Mutating a minibinder against a plant alpha/beta hydrolase fold domain

The starting design is a 66-residue minibinder that lays its third strand alongside a target strand, pairing backbone to backbone, and rests its helix on a largely hydrophobic patch nearby. The target is an alpha/beta hydrolase fold-3 domain-containing protein from rosids, possibly just one domain of it. Every structure and binding effect here comes from computation, not experiment.

Target sequence: MSIVAEAPGFFQLFSDGSVKRFYPESVPHSSEESLSPNGFKFKDVTIDPSKPVTARIFIPADQGSKLKLPVLVYFHGGGFCIGSTTWLGYHHFLGDFCVKSQSIIVSVDYRLAPENRLPIAYEDCYSSLEWLKQQVSYDSDPWLRAADISRIFLSGDSAGANITHQMFLLLNGVHSQP

Starting binder: ESEVEVEEEEEEDDDDDVVVDDDGNVTYRVQKLRPDDATIVVIQFAGPPSDGSFEVLLKTFEKHLS

Predicted complex (target, then binder):
């Protein structure tokens, strides 16, 4: 097997179509809830097992007397070809924000290029928004019972900012007009 | 300033204009669709998460939750 393309320090594409990515320090996936000493807990959930598409959900460990919490859906950067919800930088940033803002965070682990070229990342991220609405509507996840999806914040950096804009356009019904 | 934002739901000036601050953050916008609809707030950052990004995100939450 030979390298046919690479971004040194980030990923290597091999002649058989496989990709090796170099991860910075990361917090591994956990299907069970994990309590952070910084006042939040997190878990990884499956949005679509066939693709796959997953998300990391953060909630404050102590929600005080709040009945409903606002929701931030976050889309990481990385040029559509690197990045992960597990990267320590994203994990700590969103965990700390979760506590400080007293919000529920849904960090989306969308599929990456070149294995999954656009518009796949857009489709995955839109699916995560539909998944969130379904979980709240059906009361399927105890963590999301506290979610106030009447107030949704969308955010992201770099490629994630691009995704954020695309999600806003889709939710506003640019093609169907509100 | 905040009283002026009452009109931005309908104003075209809130659309698509990009303002990049010292941390590379871009213009965000708020759109409230109808009384029954969810409010959607979009916050876009040019660069990776930073102390500046954190503060912008926090201020945006405080502005639109109060």
């Amino acid at each position: 097997m030979s390298i046919v393309a690479e971004a040194p320090g980030f990923f290597q594409l091999f002649s058989d179509g496989s990709v090796k990515r170099f991860y910075p320090e990361s917090v591994p996936h956990s299907s069970e809830e994990s309590l952070s000493p910084n006042g939040f807990k997190f878990k990884d959930v499956t949005i679509d097992p066939s693709k796959p598409v997953t998300a990391r959900i953060f909630i404050p460990a102590d929600q005080g007397s709040k009945l409903k919490l606002p929701v931030l859906v976050y889309f990481h950067g990385g040029g559509f070809c690197i990045g992960s919800t597990t990267w320590l930088g994203y994990h700590h940033f969103l965990g700390d924000f979760c506590v400080k803002s007293q919000s529920i965070i849904v960090s989306v682990d969308y599929r990456l290029a070149p294995e999954n070229r656009l518009p796949i990342a857009y489709e995955d991220c839109y699916s995560s928004l539909e998944w969130l609405k379904q979980q709240v509507s059906y009361d399927s996840d105890p963590w999301l019972r506290a979610a106030d999806i009447s107030r949704i914040f969308l955010s992201g950096d770099s490629a994630g900012a691009n995704i954020t804009h695309q999600m806003f356009l889709l939710l506003n019904g640019v093609h169907s007009q509100p | 300033e905040s009283e002026v934002e009452v009109e931005e739901e309908e104003e075209e000036d809130d659309d698509d204009d990009v303002v990049v601050d010292d941390d590379g953050n871009v213009t965000y916008r708020v759109q409230k669709l109808r009384p029954d609809d969810a409010t959607i707030v979009v916050i876009q950052f040019a660069g990776p998460p930073s102390d500046g990004s954190f503060e912008v995100l926090l201020k945006t939450f405080e502005k639109h939750l109060s």

Binder residues T39, V41, I43 and F45 hydrogen-bond to the target backbone between S150 and S158. The binder helix sets F54, L57, L58 and F61 against a surface that includes target F93, F97 and F153. This design is the initial running best.

It would seem that Q44D + F54I, written Q44→D + F54→I, leaves predicted affinity far lower. Binder Q44 originally touches target A161 and T164 and hydrogen-bonds to the A161 backbone, while F54 lies against target F93, D96, F97 and K100. Aspartate is shorter and charged, and isoleucine lacks the broad ring. Either could hurt, but the variant has no reliable modelled placement to inspect.

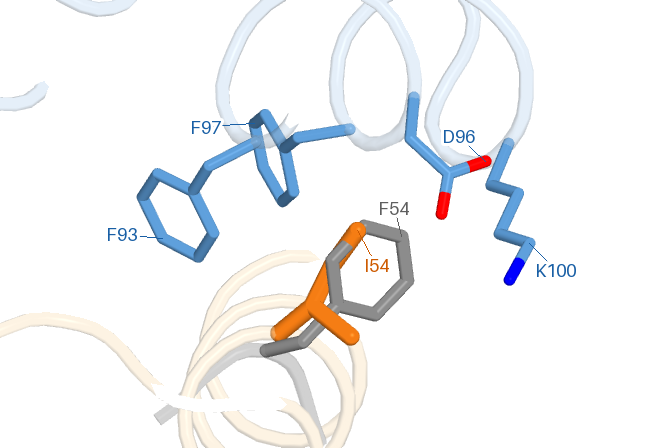
F54→I near target F93, D96, F97 and K100, with the old side chain gray, the new one orange and target residues blue. The close-ups each come from a single predicted structure, whose polar contacts are dashed; the discussion ignores those that don't recur across predictions.

After F54→V + L58→E, the binder is expected to show a large loss in affinity relative to the running best. Binder L58 normally meets target F97, K100 and S101. The docking is again uncertain, but shrinking F54 while putting a charge beside F97 plausibly spoils the helix's hydrophobic face, even with K100 available as a charge partner.

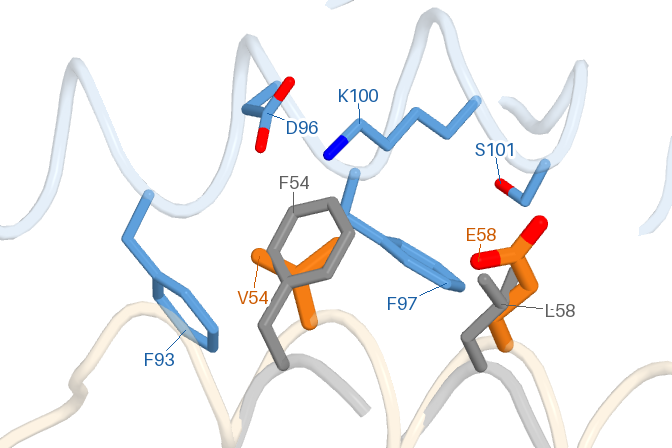
F54→V + L58→E beside target F93, D96, F97, K100 and S101.

The V42→L + F61→E + H64→F variant is scored against the running best, and its predicted binding is much worse. Binder V42 sits against target L154, T164 and F168, F61 against P70, L72, F97 and F153, and H64 against F153. No dependable complex emerges. Glutamate in F61's nonpolar surroundings is my main suspect, though leucine could also crowd position 42.

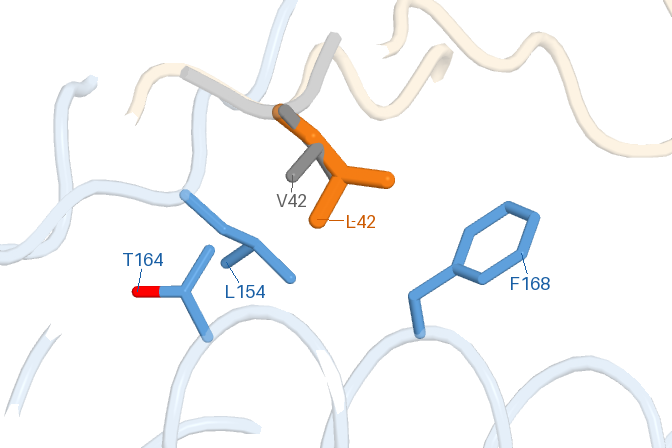
V42→L with target L154, T164 and F168.

It would seem that I43→A + P48→F leaves modelled affinity lower. Binder A43 keeps the backbone hydrogen bonds and the contact with target F153, and F48 reaches target Y90 where proline only grazed D157. A few contacts appear elsewhere, but binder F61 loses target L72, H64 loses F153 and L65 loses P70. Lost bulk on the strand or a looser loop may shift the helix.

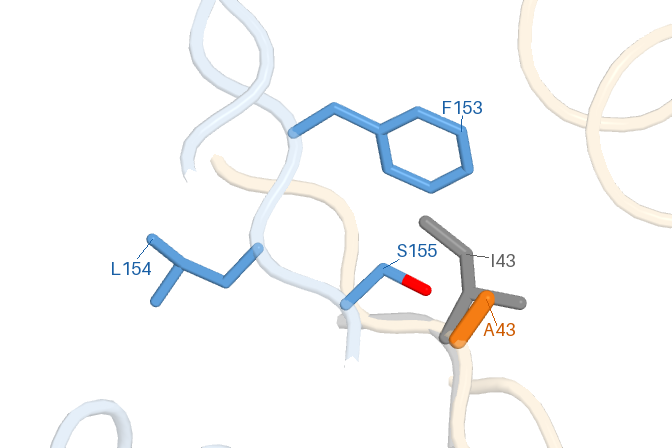
I43→A alongside target F153, L154 and S155.

After F45→E + F54→Y + L65→E, the binder is predicted to show a steep drop in affinity. Binder F45 pairs with the backbone of target G156 and S158 and touches D157, while L65 covers target P70, R151 and F153. The new arrangement cannot be modelled with confidence. Repulsion between E45 and D157 is plausible, so tyrosine at 54 need not be the culprit.

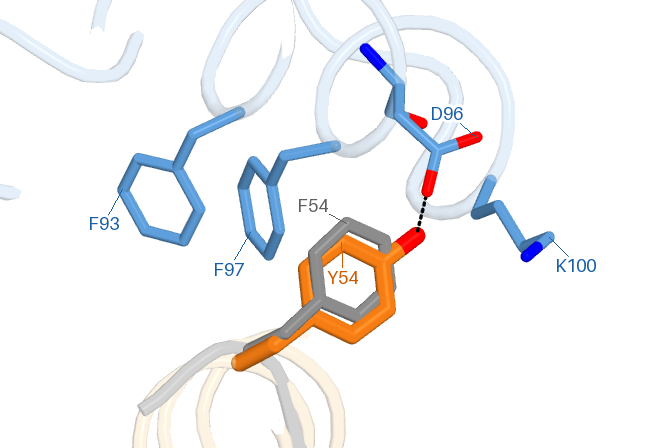
F54→Y near target F93, D96, F97 and K100.

The V42→A + H64→N variant is compared with the running best, and its computed binding is better. Binder A42 keeps target F168 but gives up L154 and T164. N64 still touches target F153 and adds a backbone hydrogen bond with R151. Elsewhere, binder Q31 gains a hydrogen bond to target H165, while Q44 loses its bond to A161. The smaller residue at 42 may let the sheet settle differently, though neither mutation is isolated. Both carry forward.

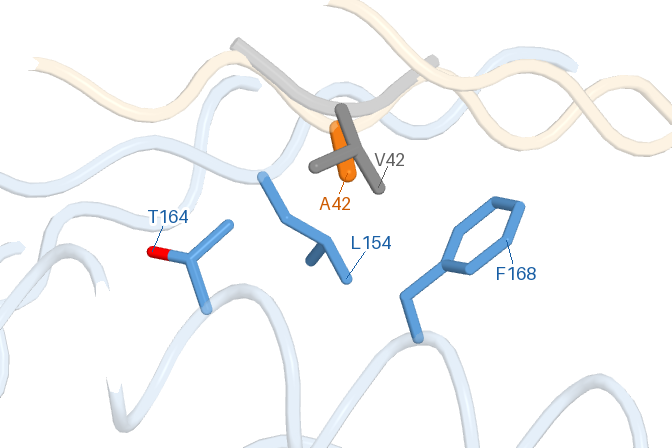
V42→A with target L154, T164 and F168.

It would seem that V18→T + V20→G + Q31→E leaves predicted affinity higher. Binder loop positions 18 and 20 have no lasting target contact before or after. E31, like the glutamine, hydrogen-bonds to target H165 and touches F168, while binder I40 loses a contact with F168. A carboxylate could make a stronger partner for histidine, but the loop changes might also help the fold. All three join the running best.

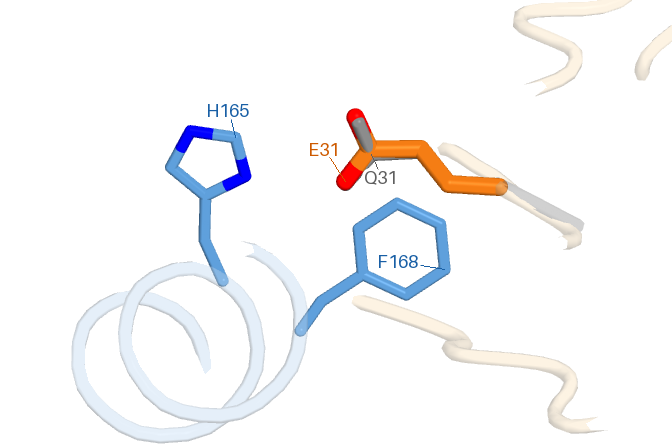
Q31→E beside target H165 and F168.

After E9→H + P35→T, the binder is expected to show a gain in affinity over the running best. Binder position 9 stays out of steady contact, and T35 touches target H175 just as proline did. The contacts don't explain the gain. Both mutations are kept.

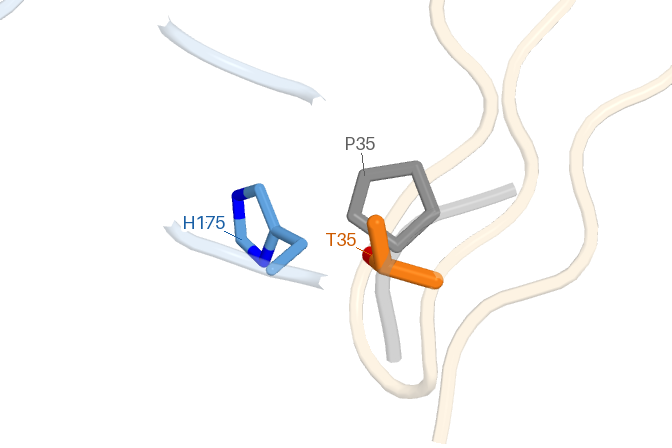
P35→T next to target H175.

The L57→P + L58→M + L65→A variant is weighed against this new running best, and its predicted binding is far worse. Binder L57 ordinarily lies on target F93 and F97, with L58 also on F97 and L65 further along by F153. The variant's position on the target is unresolved. Proline lacks the backbone NH a helix needs, so I suspect it distorts this binding face.

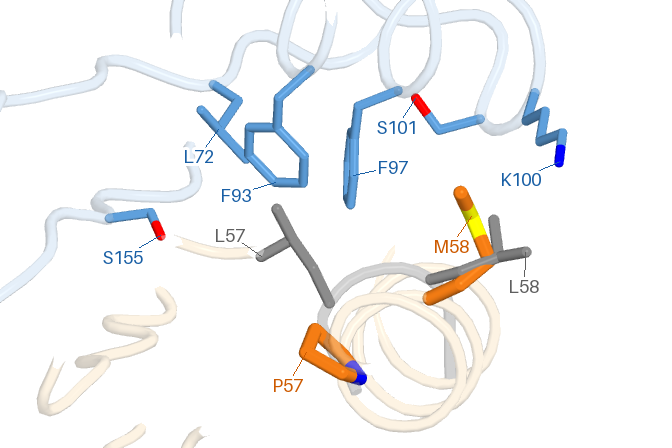
L57→P + L58→M among target L72, F93, F97, K100, S101 and S155.

It would seem that L33→M + F45→Y leaves computed affinity lower. Binder M33 retains leucine's contacts with target F168, L171 and N172, and Y45 retains the backbone pairing and the D157 contact. With the same partners throughout, the cause is unclear. Methionine's flexibility or tyrosine's extra hydroxyl might carry a cost. The running best stands.

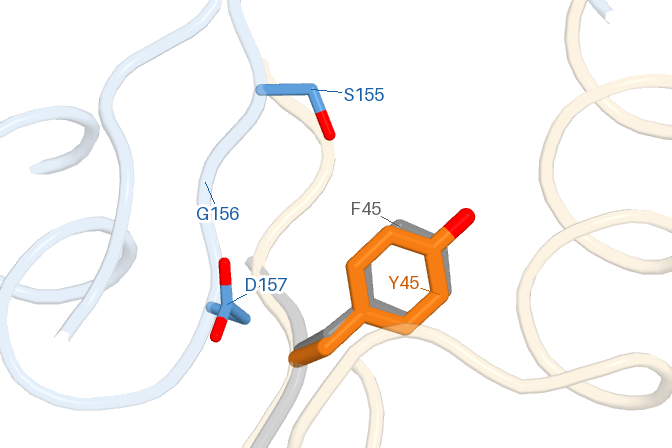
F45→Y beside target S155, G156 and D157.

After L65→A + S66→N, the binder is predicted to show rough parity in affinity with the running best. Binder A65 still touches target P70 and F153, and meets R151 through a backbone hydrogen bond instead of packing. N66 loses serine's marginal contact with R151, and binder F61 picks up target S103. The tail seems able to compensate for a smaller side chain. Neither mutation is kept.

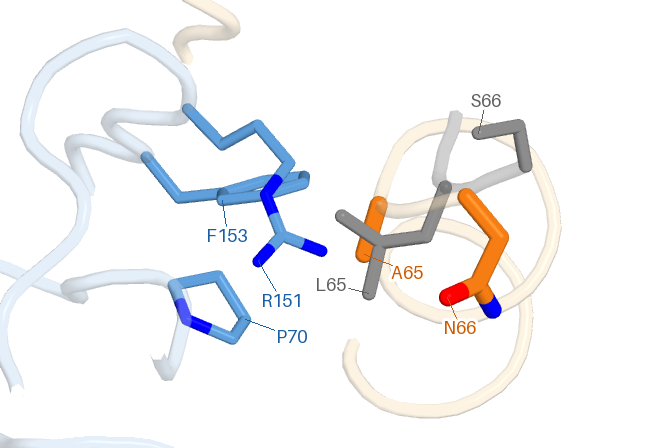
L65→A + S66→N near target P70, R151 and F153.

The F45→L + L57→F variant is scored against the running best, and its modelled binding is worse. Binder L45 keeps its backbone pairing and now lies against target G156 as well as D157, while F57 adds target S155 to F93 and F97. However, binder I43 loses its backbone bond to G156, and P48 takes over target Y90 and D157 from P49. The reshaped side chains may disturb the strand's end and the following loop, outweighing the added contacts. Both are dropped.

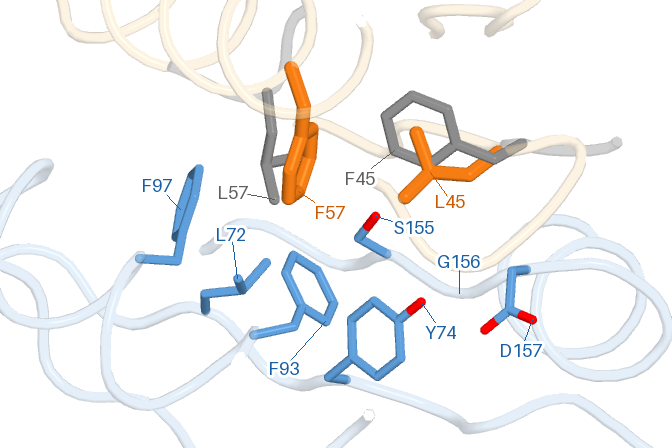
F45→L + L57→F among target L72, Y74, F93, F97, S155, G156 and D157.

It would seem that A38→V + L65→A leaves predicted affinity about where it was. Binder V38 adds target H175 to its S150 contact. A65 keeps target F153 and forms the backbone bond with R151, but loses P70. Binder I40 regains target F168, and F61 reaches S101 and S103. The running best stays, and this second neutral result with L65→A suggests it was not the main problem in the proline variant.

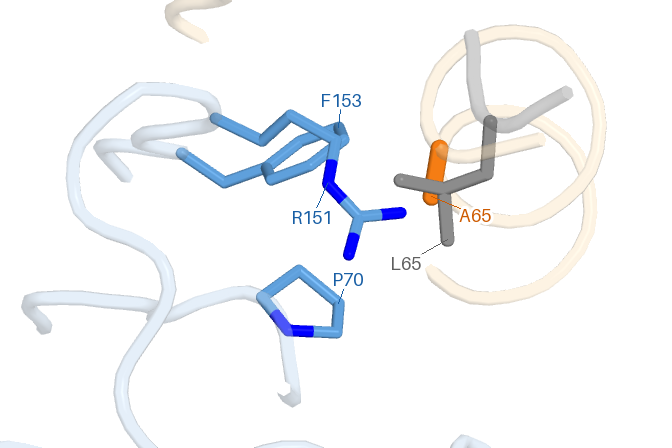
L65→A with target P70, R151 and F153.

After S2→T + A38→V + S53→T, the binder is expected to show much the same affinity as the running best. Binder V38 again reaches target H175. Position 2 only brushes target H175 and S176, and position 53 only brushes F93, with either side chain. Extra methyl groups at these margins apparently add little, and none is adopted.

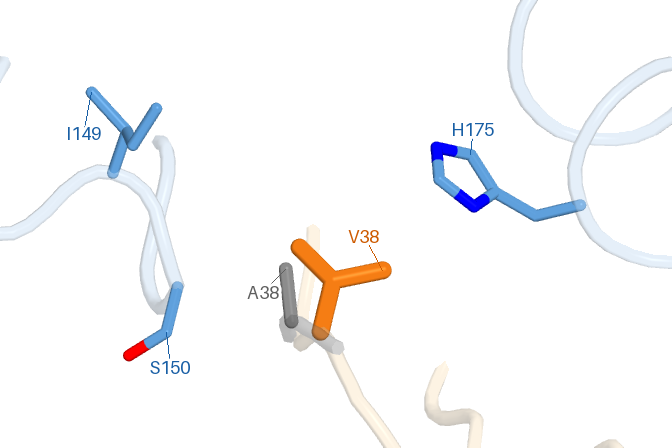
A38→V near target I149, S150 and H175.

The S53→T + K59→R variant is compared with the running best, and its predicted binding is about equivalent. Binder T53 still just grazes target F93, and position 59 makes no persistent target contact as lysine or arginine. That fits conservative swaps outside the main interface, and the running best is unchanged.

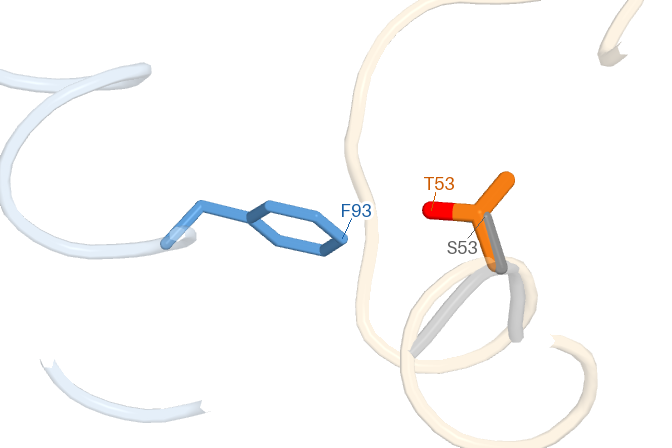
S53→T beside target F93.

The overall best design carries E9→H + V18→T + V20→G + Q31→E + P35→T + V42→A + H64→N. It is predicted to bind far better than the start, with a confidently modelled interface.

Final binder: ESEVEVEEHEEEDDDDDTVGDDDGNVTYRVEKLRTDDATIVAIQFAGPPSDGSFEVLLKTFEKNLS

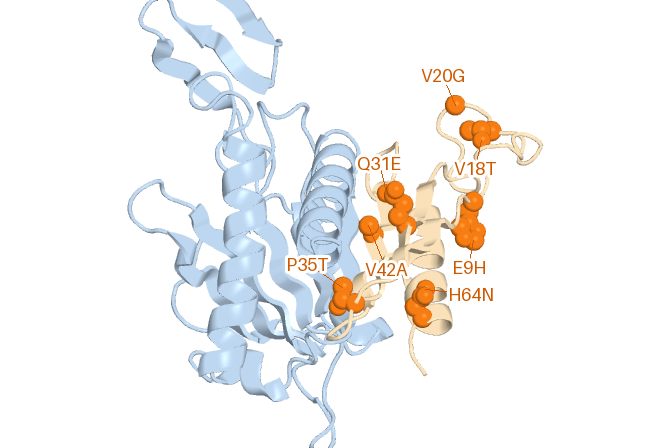
The final complex, with the target pale blue, the binder pale orange and side chains that differ from the start as orange spheres.

For this target, the predictions favor a binder strand at 39–45 that pairs with the target backbone from S150 to S158, keeping I43 and F45. Beside it, they favor hydrophobic F54, L57, L58 and F61 on the helix, covering target F93, F97 and F153. Toward the target helix bearing H165 and F168, the best combination has a small residue at binder 42, leucine at 33, glutamine at 44 and a hydrogen-bond acceptor such as glutamate at 31. Asparagine at 64 and threonine at 35 accompany predicted gains, while 38, 53, 59 and 65 look tolerant of the swaps tried.

The predictions argue against acidic residues at binder 44, 45, 58 and 61, proline within the helix, and replacing F45 or F54. Every variant combines mutations, so these preferences for individual positions remain inferences.